# Designing a nanobody against a Flavobacterium nuclear transport factor 2 family protein

Target sequence: MKIIIKFRFPMSNTIPRTHQDVILQAEIELLKALTNNDKELLEKVIHEDIVYTNENGETFIGRNKLQINDMKVMNITFLEILEREINIFNNVAIVNTLEKRDGTFLGIAFKANYRVTRTWKFYGKRWLLIAASTVLI

Starting nanobody, numbered sequentially along the chain: QVQLQESGGGLVQPGGSLRLSCAASGDTSNIFATGWYRQSPGKQRELVATILNDGRIFHVYSVKGRFTISRENAKNAWYLQMNSLKPEDTGVYYCHAVDNSLTPSWGQGTQVTVSS

Co-folded model of the target and the binder:
Amino acid sequence: MKIIIKFRFPMSNTIPRTHQDVILQAEIELLKALTNNDKELLEKVIHEDIVYTNENGETFIGRNKLQINDMKVMNITFLEILEREINIFNNVAIVNTLEKRDGTFLGIAFKANYRVTRTWKFYGKRWLLIAASTVLI
Amino acid sequence: QVQLQESGGGLVQPGGSLRLSCAASGDTSNIFATGWYRQSPGKQRELVATILNDGRIFHVYSVKGRFTISRENAKNAWYLQMNSLKPEDTGVYYCHAVDNSLTPSWGQGTQVTVSS
């Protein structure tokens, strides 16, 4: 999987590189866990009370309610980041991406581009994903 | 092998209603999800609504509040109640089933035309 990352000026002038590197690493771990269906890693990076809205406008509250927890429902087999913007607000980071995703939904193959917004929050030792939304492009 | 047969399509005026039915036969013991897809002229087949064996329902945003999917397990049948129909709902509607191995089955399709 190839990940392409963009940073927008002037955000780079106000945010230390190590903070951006930490968020980028959290993003890489999340996306790898999604494509590998690594439930153990997902539980370590996704907050248990996450709020997620899918491309159909359906909202899921709670990590155990996410479509990605059930491979029969959602199986992402390929994910490429085409654009990424990271904005850090103290202990909160908002990441916006343009992503190409391939996979299956209820066994039916899909290939599509998505605009995704993810919200990360720092909890003392690690960043956890607390919200995400997906818009089909 | 599961065989699916749709019924209930037809011509209706905007604002009208139709009820689609799907009857399944053959080996239905492992069906995981049942639903409806549609294909409009010049477009790809798209999800309309699906209901899983655990009761979860998924549907496309444009039909939310207008279409209702239901399932009658004793008859191996499921239904799509389509209310407040719009011209953009015109297309061929396919019933759909997916088994626990994620093997899909499709009906032959039934035409729905919404036109004044």
């Amino acid at each position: 999987m190839k990940i392409i990352i963009k940073f927008r000026f002037p955000m780079s002038n106000t945010i230390p590189r190590t903070h951006q590197d930490v968020i980028l690493q959290a993003e890489i771990e999340l996306l790898k866990a999604l494509t590998n269906n690594d439930k153990e890693l997902l539980e370590k990076v996704i907050h248990e009370d996450i709020v997620y809205t899918n491309e159909n406008g359906e909202t899921f509250i709670g990590r155990n309610k996410l479509q990605i927890n059930d491979m029969k429902v959602m199986n992402i087999t390929f994910l490429e980041i085409l654009e990424r913007e990271i904005n850090i607000f103290n202990n909160v980071a908002i990441v916006n991406t343009l992503e190409k995703r391939d996979g299956t939904f209820l066994g039916i193959a899909f290939k599509a581009n998505y605009r995704v917004t993810r919200t990360w929050k720092f909890y003392g030792k690690r960043w956890l994903l607390i919200a995400a939304s997906t818009v089909l492009i | 092998q599961v065989q699916l047969q749709e019924s209930g399509g037809g011509l209706v005026q905007p604002g009208g209603s139709l009820r689609l039915s799907c009857a399944a036969s053959g080996d239905t013991s492992n069906i995981f999800a049942t639903g409806w897809y549609r294909q409009s002229p010049g477009k790809q087949r798209e999800l309309v609504a699906t209901i899983l064996n655990d009761g979860r329902i998924f549907h496309v945003y444009s039909v939310k509040g207008r279409f209702t999917i239901s399932r009658e397990n004793a008859k191996n049948a499921w239904y799509l109640q389509m209310n407040s129909l719009k011209p953009e709902d015109t297309g061929v509607y396919y019933c759909h089933a997916v088994d626990n191995s994620l093997t899909p089955s499709w009906g032959q399709g039934t035409q729905v035309t919404v036109s004044s």

All structures and binding effects described here are computed predictions, not measurements.

Trial 1. L52Y+L102I changes two binder leucines: L52 in CDR2, which rests on target L106, and L102 in CDR3, which lies against target K72. The pair is predicted to destabilize the complex greatly. No reliable binding pose emerges, and neither change can be blamed individually.

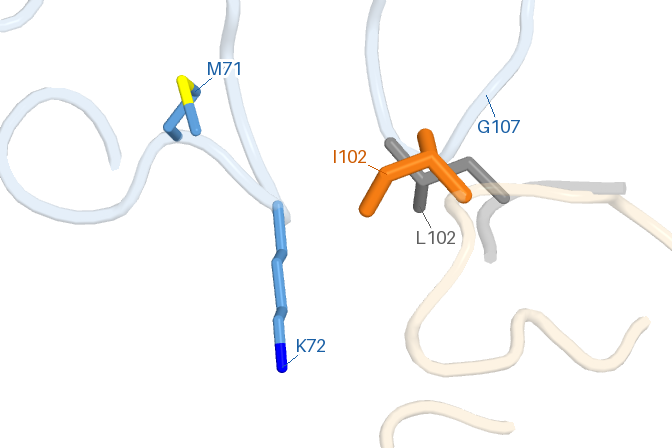
L102I near target M71, K72 and G107, with the old side chain gray, the new one orange and target residues blue. Only one of the repeated predictions is pictured each time, with dashes for its possible hydrogen bonds; only those that persist from model to model count as bonds in the text.

Trial 2. L52W+L102T replaces the same neighbors of target L106 and K72. A large loss is predicted, again with an uncertain pose. Both trials put a bulky ring at binder position 52, which may crowd target L106, but both also alter position 102.

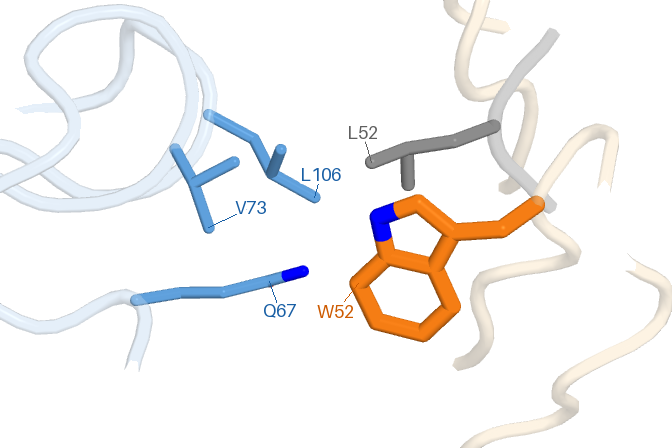
L52W near target Q67, V73 and L106.

Trial 3. F32D+H59Y alters the binder's CDR1 phenylalanine, which contacts target K72 and L106, and a CDR2 histidine that grazes target N56 and E58. The result is a predicted loss. The pose is unresolved, though one possible cost is putting aspartate near the like-charged target D70.

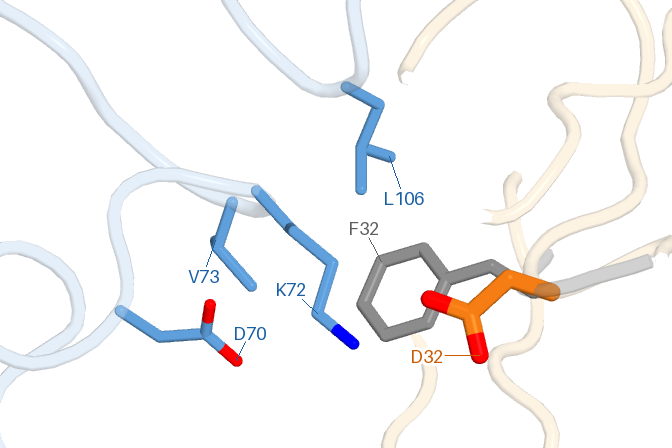
F32D near target D70, K72, V73 and L106.

Trial 4. F32E+F58R changes binder F32 again, along with F58 in CDR2, whose ring nestles among target E58, F60, Q67, V73 and F105. This is predicted to destabilize the complex. There is no dependable pose, but partly burying two new charges on largely nonpolar surfaces could be costly.

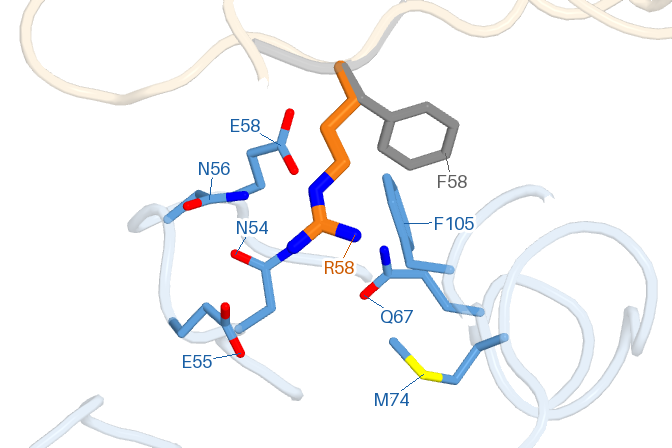
F58R laid onto the earlier design's pose, near target N56, E58, Q67 and F105.

Trial 5. F58W enlarges the binder ring that sits among those five target residues. Predicted stability is about the same, so the starting design remains the current lead. Tryptophan keeps all five contacts and adds a hydrogen bond to target E58. The site seems to accept a larger ring, and the extra bond may merely replace one with water.

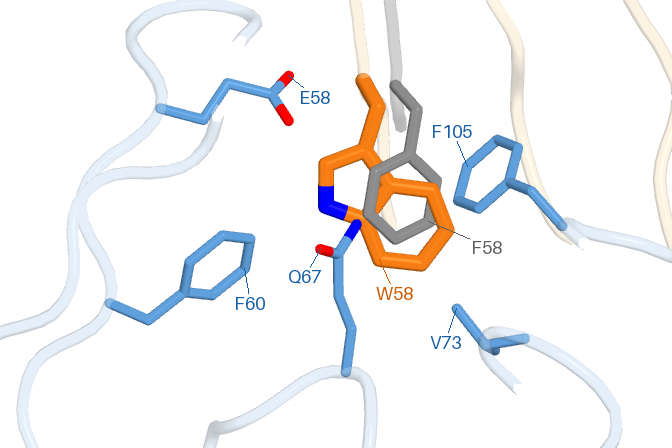
F58W among target E58, F60, Q67, V73 and F105.

Trial 6. A33F+L52N changes two binder residues that touch target L106, in CDR1 and CDR2 respectively. The prediction is a large loss. With no trustworthy pose, the cause is open: phenylalanine may not fit the alanine's space, or polar asparagine may cover the target leucine poorly.

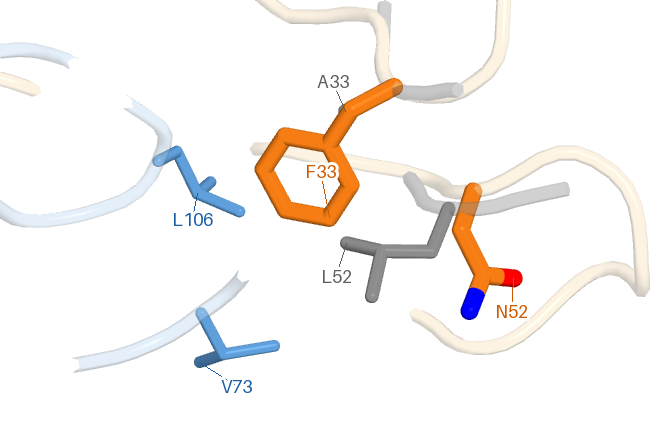
A33F+L52N laid onto the earlier design's pose, near target V73 and L106.

Trial 7. R56A+F58S trims two CDR2 side chains of the binder: R56, which forms a salt bridge with target D70, and F58, which occupies the patch around target V73 and F105. The pair is predicted to destabilize the complex and gives no clear pose. Losing the charge pair, the ring or both could explain this.

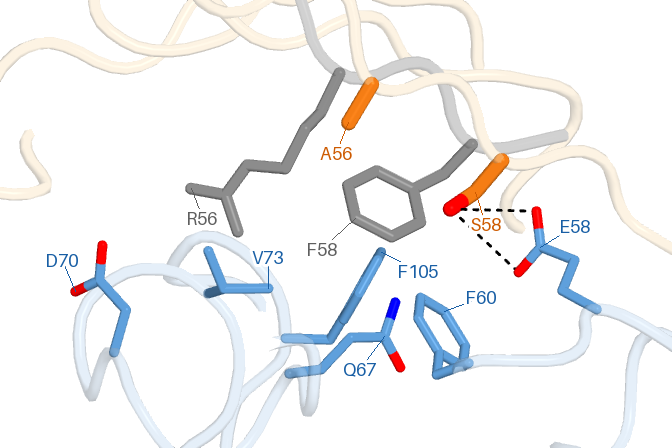
R56A+F58S near target E58, F60, Q67, D70, V73 and F105.

Trial 8. R56A+F58M replaces the same salt-bridging arginine and ring. Predicted stability hardly moves, and the current lead stays. Binder A56 has no lasting contact, while M58 touches target E58, Q67, V73, F105 and L106. Binder L47 and L52 gain contacts with target F105 and V73, and binder Y61 forms a backbone hydrogen bond with target N56. Only position 58 differs from trial 7, so methionine outperforms serine, probably by keeping the patch covered. The salt bridge appears dispensable here.

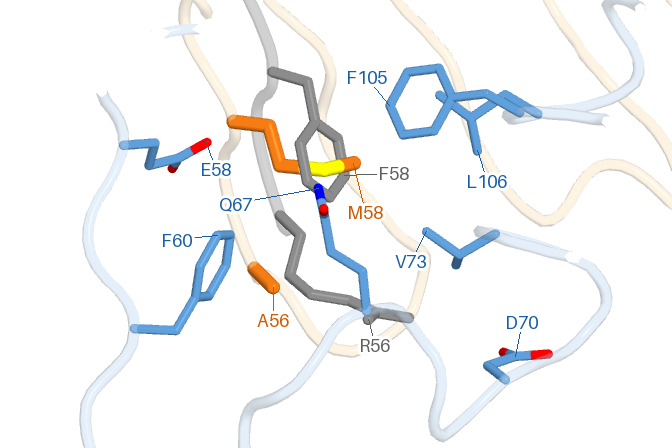
R56A+F58M near target E58, Q67, D70, V73, F105 and L106.

Trial 9. F32V+H96L shrinks the binder ring on target K72 and L106 and replaces a CDR3 histidine that just brushes target I108. Neither gain nor loss is predicted, and the pair is set aside. Binder V32 makes no steady contact, but L96 settles against target I108, and binder K64 hydrogen-bonds to the backbone of target N56. Binder F58 loses target F60, and binder N100 its hydrogen bond to target K72. These shifts may cancel.

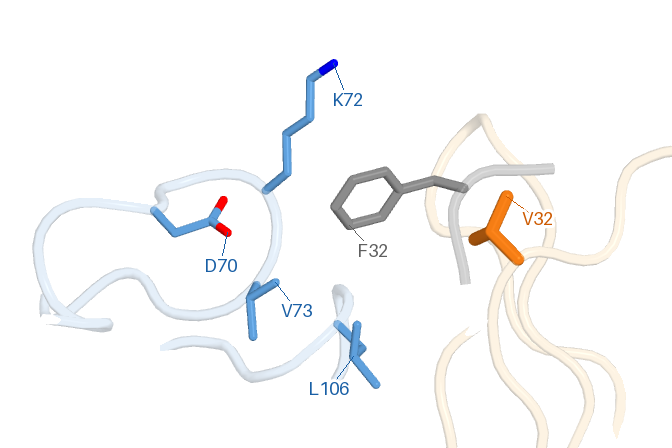
F32V near target D70, K72, V73 and L106.

Trial 10. L102D puts an acid in place of the binder leucine lying on target K72. Predicted stability is essentially unchanged, and the current lead holds. Aspartate still touches the lysine but forms no salt bridge, a reminder that neighboring opposite charges need not pair.

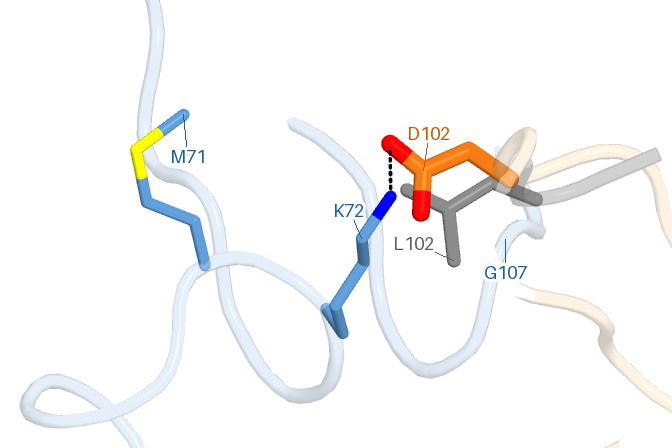
L102D near target M71, K72 and G107.

Trial 11. F58Y+N100D adds a hydroxyl to the binder ring in the patch around target V73 and replaces the CDR3 asparagine that hydrogen-bonds to target K72. This brings a predicted gain, and the variant becomes the current lead. Binder Y58 contacts target F60, Q67, V73 and F105, while binder D100 forms a salt bridge with target K72. That charge pair is a plausible cause, though the two changes are not tested separately.

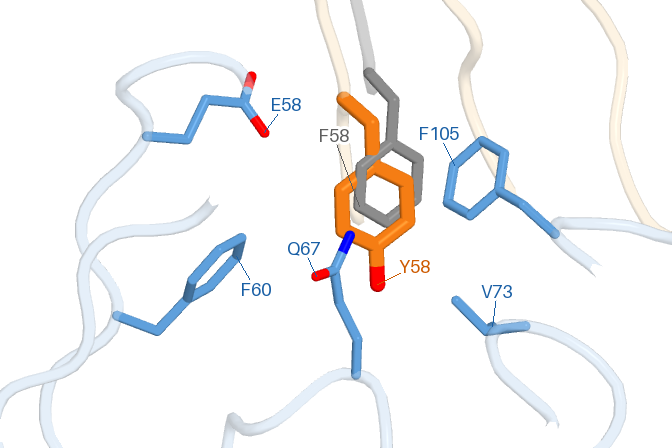
F58Y among target E58, F60, Q67, V73 and F105.

Trial 12. L102T changes the binder leucine against target K72, now with D100 nearby. It is predicted to stabilize the complex greatly and joins the current lead. Threonine keeps the lysine contact. Binder H96 gains a hydrogen bond to the backbone of target L106 and binder P104 meets target G107, while binder F32 loses target L106. A compact, uncharged residue may let CDR3 settle closer. The result also casts suspicion on L52W in trial 2, although the background differs.

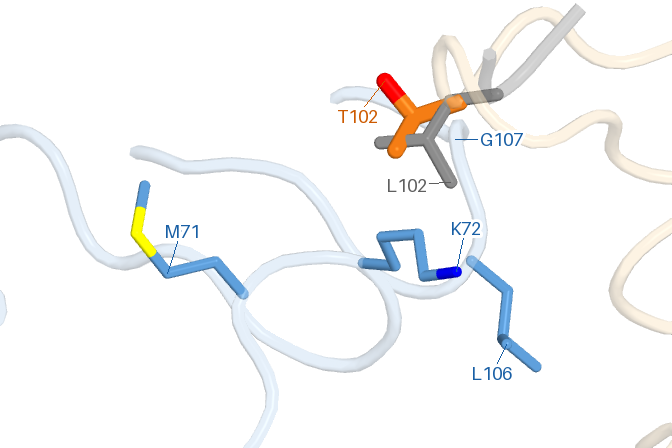
L102T near target M71, K72, L106 and G107.

Trial 13. T28I+F32Y changes two CDR1 residues of the binder: T28, which has no steady target contact, and F32, now against target K72 and V73. A gain is predicted, and both changes enter the current lead. Binder I28 also stays clear of the target, whereas Y32 lies on target K72 and hydrogen-bonds to target D70. The new hydroxyl is the likelier contributor, but an indirect effect of I28 cannot be excluded.

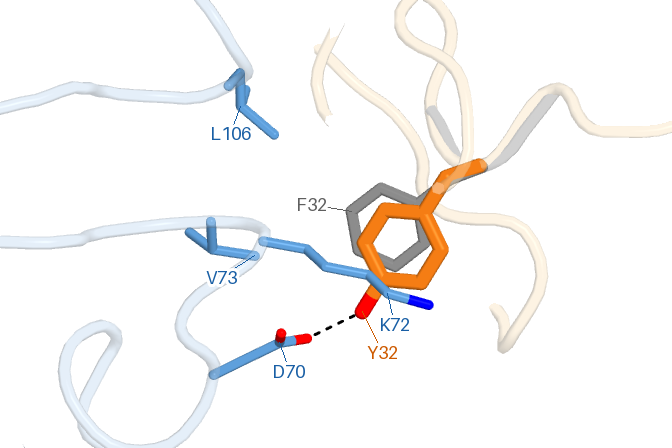
F32Y near target D70, K72, V73 and L106.

Trial 14. Y58L replaces the binder ring that now touches target E58, F60, Q67 and V73. The change is predicted to destabilize the complex severely. Leucine contacts only target F105, and although binder L52 gains target V73, binder H96 loses target I108. Being nonpolar is evidently not enough: branched leucine probably lacks the reach of a ring or of methionine.

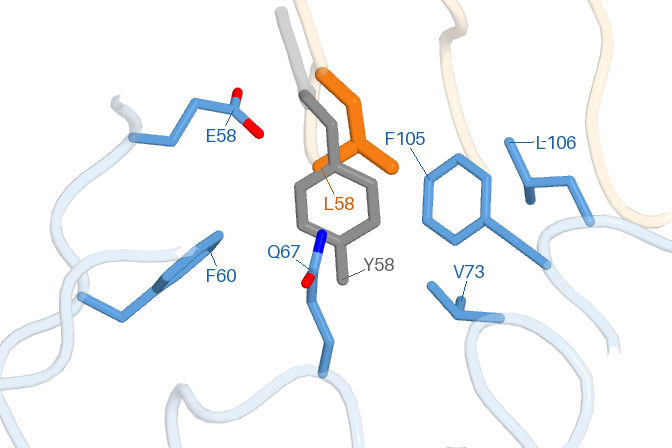
Y58L among target E58, F60, Q67, V73, F105 and L106.

Trial 15. D99N removes the charge from a binder CDR3 residue with no steady target contact. The predicted effect is neutral, so the current lead keeps D99. Asparagine does not engage the target either, which likely explains the indifference.

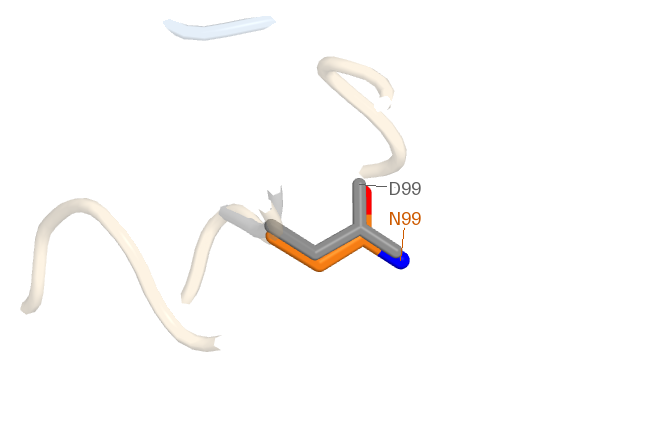
D99N, with no target residue close enough to be drawn.

Trial 16. Y58K swaps the binder ring on target E58, F60, Q67 and V73 for lysine. A large predicted loss follows, and the pose becomes uncertain. Despite the nearby target glutamate, this patch seems to favor broad nonpolar coverage over a positive charge, consistent with the arginine variant in trial 4.

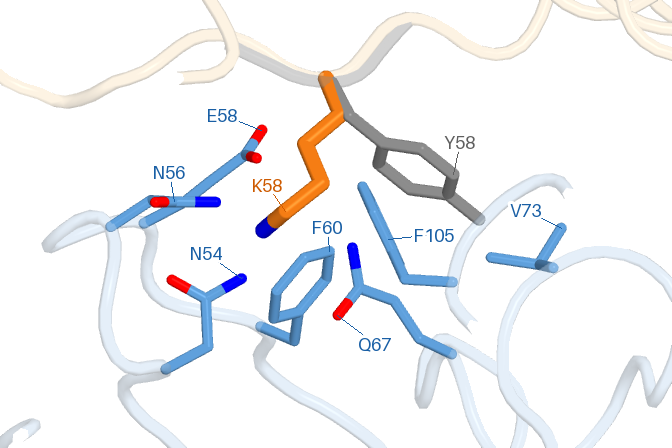
Y58K laid onto the earlier design's pose, near target E58, F60, Q67, V73 and F105.

The best design is the current lead from trial 13, carrying T28I+F32Y+F58Y+N100D+L102T. It shows a large predicted gain over the start, with a confidently modelled interface.

Final sequence: QVQLQESGGGLVQPGGSLRLSCAASGDISNIYATGWYRQSPGKQRELVATILNDGRIYHVYSVKGRFTISRENAKNAWYLQMNSLKPEDTGVYYCHAVDDSTTPSWGQGTQVTVSS

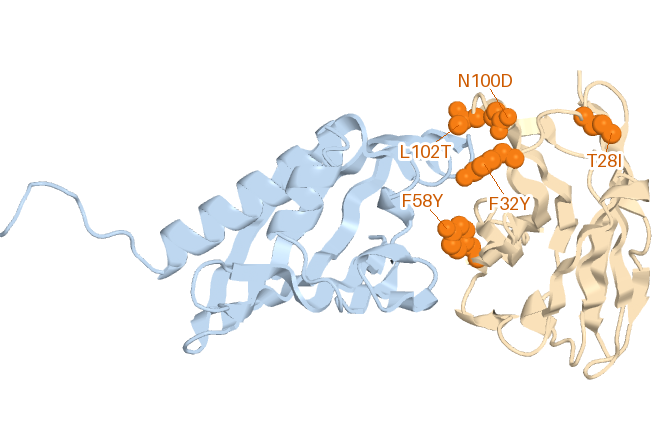
The final complex, with the target pale blue, the binder pale orange and side chains that differ from the start as orange spheres.

The predictions favor an aromatic ring at binder position 58, spread across target E58, F60, Q67 and V73, with methionine a tolerable substitute in the one pairing tried. Around target K72, they favor aspartate at binder position 100 for a salt bridge, threonine at 102, and tyrosine at 32, which also reaches target D70. Of these three, only threonine shows a gain on its own. Binder R56 pairs with target D70 as well, but appears less essential.

The target loop from F105's neighbor L106 toward I108 takes mostly nonpolar packing: binder L47 covers target F105, binder T50 and V98 meet target L106, and binder Y37, H96 and W106 surround target I108. Backbone hydrogen bonds from binder H59 and Y61 to target E58 and N56, and one from binder H96 to the backbone of target L106, add polar anchors.

The predictions argue against leucine, serine or a positive charge at binder position 58. More tentatively, because these come only from paired changes, they disfavor acids at 32, bulk at 33, and large rings or asparagine at 52.